The binder covers the exposed edge of a β-sheet, a neighbouring helix and a largely hydrophobic patch on the target, a bacterial BFN domain-containing protein. Its first strand pairs with the sheet edge, and its helices lie over the patch. All structures and binding outcomes come from computation, and none is measured.

Target: MRQTAIRSRINLSGVPMQEEIIEVKIQKLIGLSPNGAAVFLQCPEKTFVIFIGSYEGEALARALQAEETPRPLTHDLIRSILIGFNLEIRQLVISQIIDGAFCATLILKRCDSESDELDNEVRIDTRPSDAFVLSARLDFPIHVTREVLDNVEDLTNIADSHIQLPDPPDFPGLGTDSSDESAPG

Starting binder: MKIWIYDVSEGGRRERPLDPLSEEDIEAFVALLVAIAKALSSSESEKERVRQMVKSLGDDGVELFNRLLNQ

Each step makes replacements in the template, the best binder so far.

Step 1 combines R14Y, R49Y and V50Y. Binder Arg14 has no steady contact, while Arg49 and Val50 rest on target Phe51. With these replacements, predicted affinity falls. No reliable pose emerges; the tyrosines may crowd Phe51, but their effects cannot be separated.

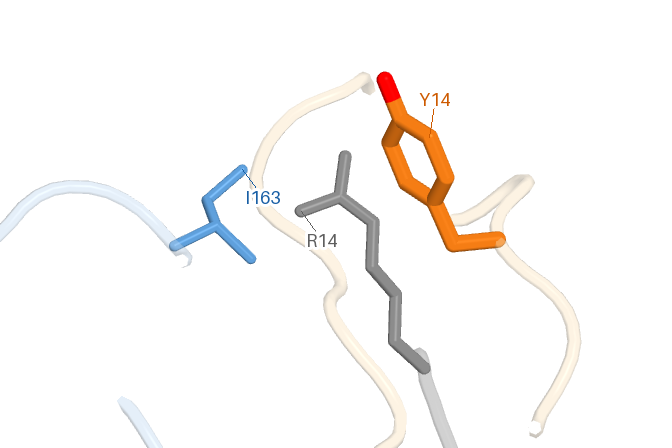
R14Y laid onto the earlier pose near target Ile163, with the old side chain gray, the new one orange and target residues blue. Only one of the repeated predictions is pictured each time, with dashes for its possible hydrogen bonds; only those that persist from model to model count as bonds in the text.

Step 2 tests Y6T. Binder Tyr6 pairs with the backbone of target Leu29, hydrogen-bonds to that of Leu64 and lies against Leu64 and Gln65. The binding prediction is essentially no change, and the template stands. The pose shifts and threonine keeps only the backbone pairing, suggesting that the ring is dispensable here.

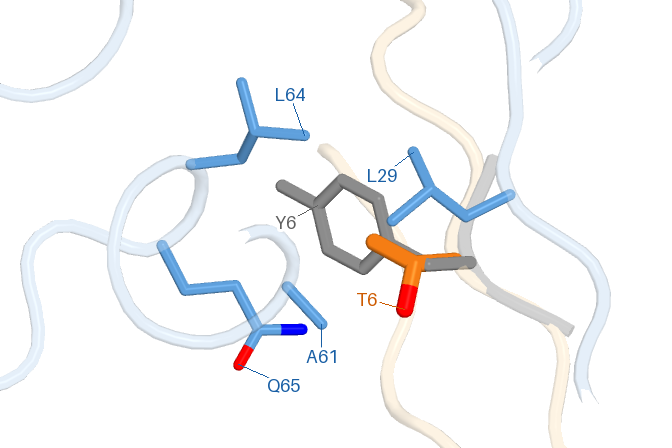
Y6T with target Leu29, Ala61, Leu64 and Gln65.

Step 3 applies E46V to a second-helix residue touching target Phe51. The variant is predicted to be a worse binder. It has no dependable pose, possibly because short, β-branched valine suits a helix poorly and cannot reach as far as glutamate.

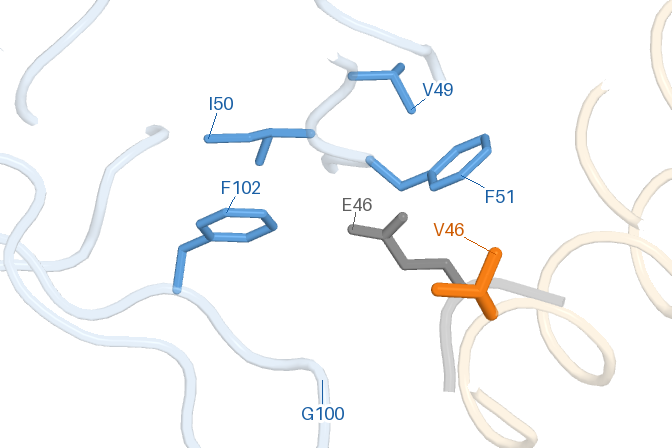
E46V with target Val49, Phe51 and Phe102.

Step 4 introduces G12Y in the second strand, where glycine makes no lasting contact. G12Y makes predicted binding stronger and enters the template. The ring meets target Pro168, while binder Ile3, Ile5 and Arg13 gain target Leu165, Ile163 and Ala61, respectively. Tyrosine may help draw the target's C-terminal loop against the binder.

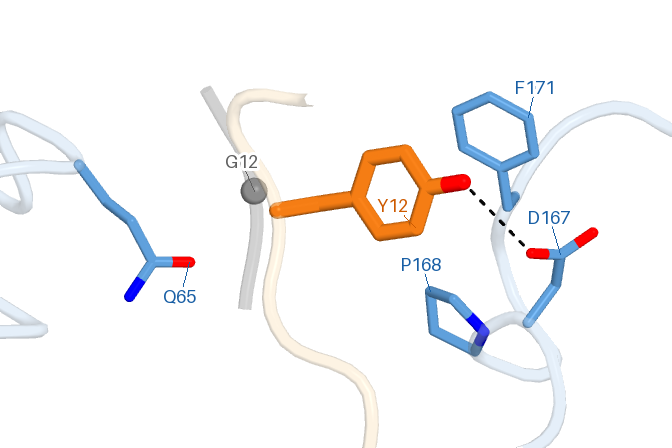
G12Y with target Gln65, Asp167, Pro168 and Phe171.

Step 5 combines I3Q, W4F and F29L. Binder Ile3 touches target Leu165, and Phe29, in the first helix, covers target Ile30 and Leu32. Binder Trp4 sits between the target's sheet (Leu29, Gly31, Ala37) and helix (Gly57, Glu58, Ala61), hydrogen-bonding to Ser33 and Glu58. Modelled affinity rises, and all three are carried forward. Phe4 fills much the same groove without the side-chain hydrogen bonds, Gln3 bonds to the target's Ser33 backbone, and binder Leu29 meets target Ile163. Binder Ile36 also reaches target Phe40, so the set may improve the overall fit.

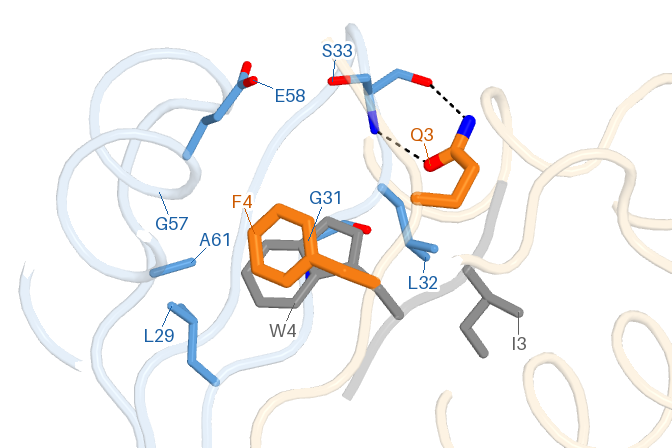
W4F and I3Q with target Leu29, Gly31, Ser33 and Glu58.

Step 6 pairs Q3V with L32F. Binder Gln3 contacts target Leu32 and Ser33, and binder Leu32, in the first helix, touches target Ile30 and Ile163. The computed result is a gain, and the pair joins the template. Val3 keeps target Leu32, while Phe32 extends to target Phe40 and Ile158. The ring plausibly fills this hydrophobic hollow better, although valine's preference for strands may also contribute.

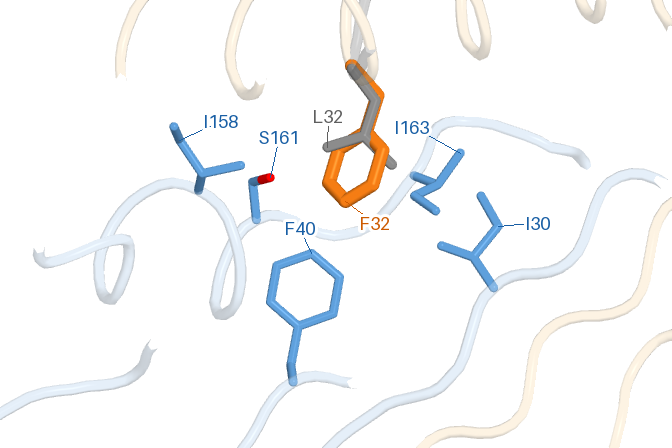
L32F with target Ile30, Phe40, Ile158 and Ile163.

Step 7 tests F4L and L57M. Binder Phe4 occupies the groove, and Leu57 leans on target Leu32. This is probably a worse binder, by prediction. Met57 preserves its contact, but Leu4 retains only target Ala61 and the backbone pairing with Gly31. An underfilled groove is the likelier cause.

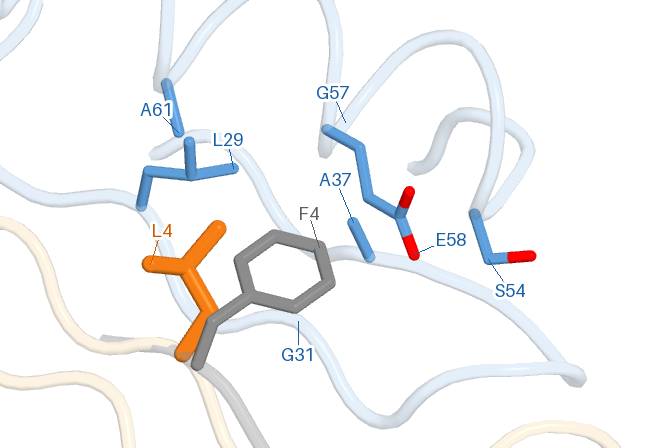
F4L with target Leu29, Gly31, Gly57, Glu58 and Ala61.

Step 8 combines V3I, Y6A and L40K. Binder Val3 touches target Leu32, Tyr6 lies along Leu64 and Gln65, and the binder's loop residue Leu40 covers target Val49, Phe51 and Glu153. The set makes predicted binding much weaker. No credible pose remains. Since threonine is tolerated at position 6, a charge on the hydrophobic patch is a reasonable but unisolated suspect.

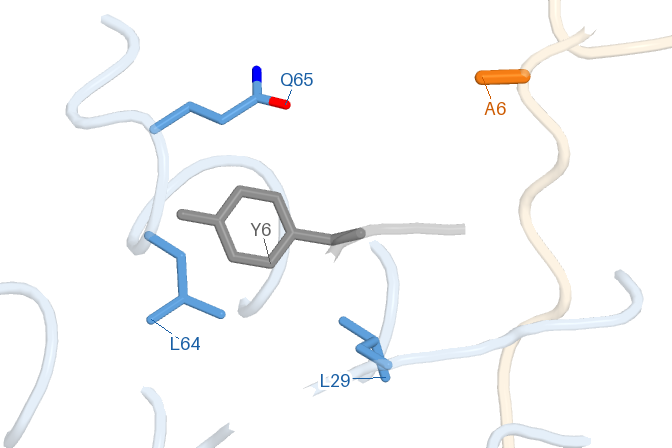
Y6A laid onto the earlier pose, with target Leu29, Leu64 and Gln65.

Step 9 introduces D7Y, R13D and A39F. Binder Asp7 and Arg13 form salt bridges with target Lys28 and Glu67, respectively, and Ala39 grazes target Glu153, Leu155 and Ile158. Computed affinity falls sharply. The pose is uncertain; lost salt bridges, repulsion from Glu67 and crowding by the phenylalanine could each contribute.

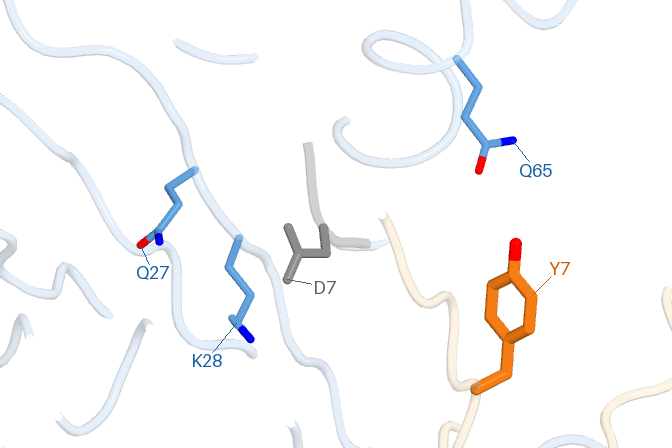
D7Y laid onto the earlier pose, with target Gln27, Lys28 and Gln65.

Step 10 tries D7Y with Y12L and F32L. Binder Asp7 pairs with target Lys28, Tyr12 now only brushes target Gln65 and Asp167, and Phe32 fills the hollow. The prediction is a loss. Tyr7 touches Lys28 without a salt bridge, Leu12 has no steady partner, and binder Leu32 reaches only target Ile163. The result is consistent with a benefit from rings at positions 12 and 32, without isolating either.

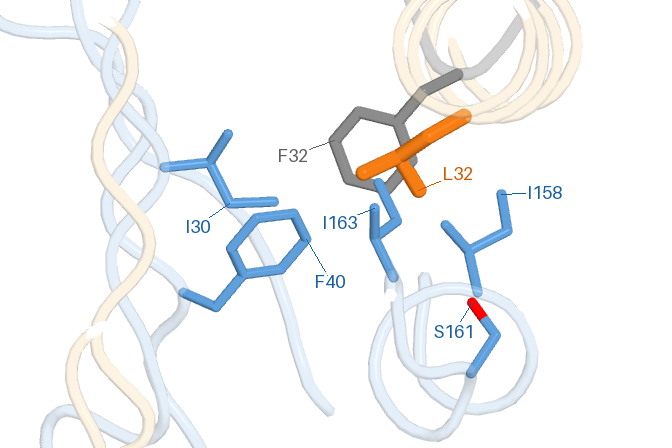
F32L with target Ile30, Phe40, Ile158 and Ile163.

Step 11 combines F4Q, V8T and D25R. Binder Phe4 sits in the groove, Val8 pairs with target Gln27, and Asp25 skims target Gln164 and Pro166. The model indicates a far worse binder. The pose moves, and none of the new residues holds a contact. Polar glutamine may be unable to anchor the strand, though the other replacements could share responsibility.

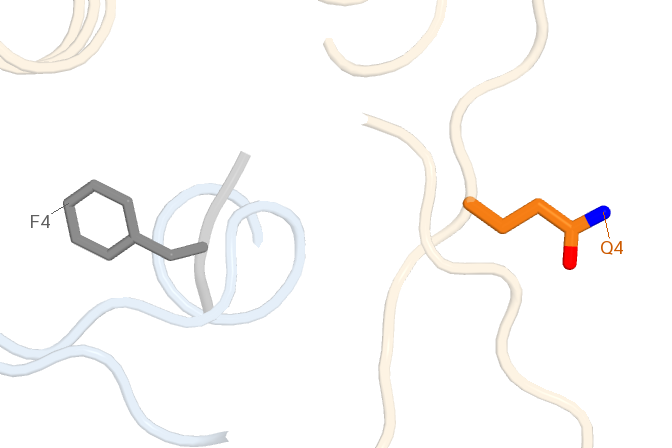
F4Q with the old binder laid onto the new pose, and no target residue near enough to draw.

Step 12 tests S45R, where the second helix lightly touches target Asp99 and Gly100. S45R leaves predicted binding about the same and is not retained. Arginine lies against both residues and hydrogen-bonds to the Asp99 backbone, perhaps too exposed a contact to repay restraining a flexible side chain.

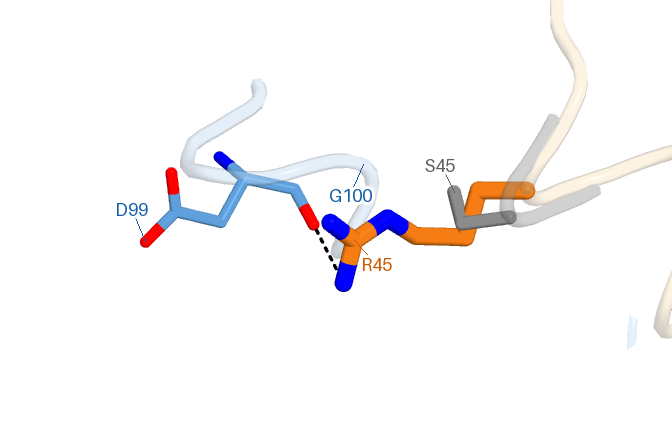
S45R with target Asp99 and Gly100.

Step 13 applies M53H. Binder Met53, in the second helix, nestles among target Leu32, Gly36, Ala37, Ala38 and Phe51. Predicted affinity drops steeply. Histidine only grazes target Asn35, the pose shifts, and binder Ile36 and Leu40 lose target Phe40 and Phe51, respectively. A rigid, polar ring appears ill-suited to this nonpolar pocket.

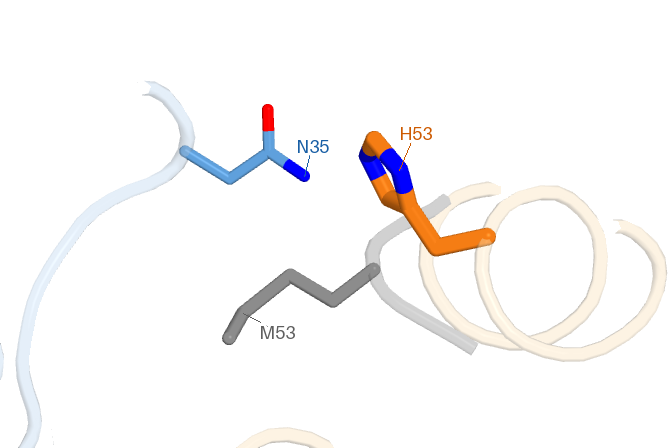
M53H with the old binder laid onto the new pose, near target Asn35.

Step 14 introduces L57Y at the second helix's contact with target Leu32. The computed outcome is a large loss. No trustworthy pose is found. Methionine keeps this contact in step 7, so tyrosine may be too bulky or rigid.

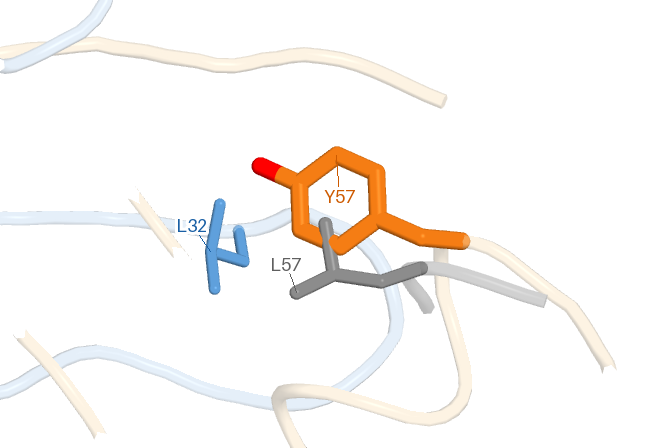
L57Y with target Leu32.

Step 15 tests M53Q, again replacing the methionine between target Leu32 and Phe51. The variant is expected to be a much worse binder. Glutamine makes only faint contact with the pocket, and binder Asp7 loses its salt bridge to target Lys28. Because glutamine resembles methionine in length and flexibility, polarity is the likely problem, as it may be for histidine.

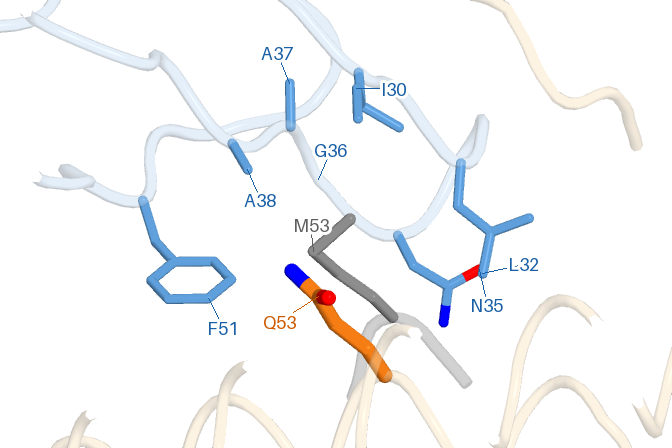
M53Q with target Leu32, Gly36, Ala37, Ala38 and Phe51.

Step 16 combines E10H, S45R and S56A. Binder Glu10, in a loop, grazes target His162, and Ser45 grazes Asp99 and Gly100. Binder Ser56 hydrogen-bonds to target Asn35 and the backbone of Leu32 and Ser33. Together the replacements make predicted binding stronger and are kept. His10 contacts target His162 and bonds to the Asp160 backbone, Arg45 bonds to the Asp99 backbone, and Ala56 rests on target Leu32 and Asn35. Since S45R alone is neutral, the gain may come from removing a negative charge near Asp160, from helix-favoring alanine, or from the combination.

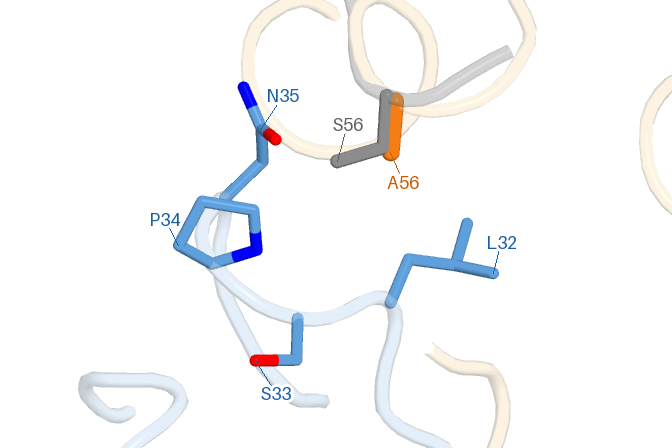
S56A with target Leu32, Ser33, Pro34 and Asn35.

This last template is the best overall, with a confidently modelled interface and far better predicted binding than the start: MKVFIYDVSHGYRRERPLDPLSEEDIEALVAFLVAIAKALSSSEREKERVRQMVKALGDDGVELFNRLLNQ

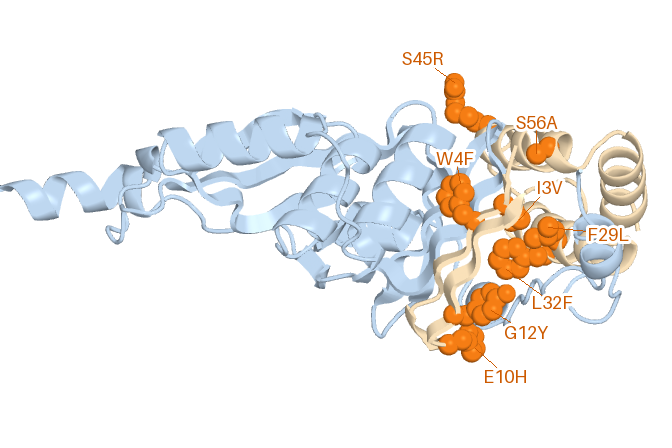
The final complex, with the target pale blue, the binder pale orange and side chains that differ from the start as orange spheres.

The predictions favor a binder strand that pairs through positions 2, 4, 6 and 8 with target Ser33, Gly31, Leu29 and Gln27. They favor an aromatic residue at binder position 4 for the groove, phenylalanine at 32 for the hollow around target Ile30 and Phe40, and tyrosine at 12 beside the C-terminal loop. The clearest preference is for nonpolar methionine at 53, supported by leucine at 57 against target Leu32. Leucine at 40 and aspartate at 7 appear worth keeping, although both are tested only in combinations, while positions 6 and 45 tolerate the single replacements tried. The predictions disfavor polar residues at 53, tyrosine at 57, valine at 46 and, less certainly, a smaller or polar residue at 4 and added bulk or positive charge over target Phe51.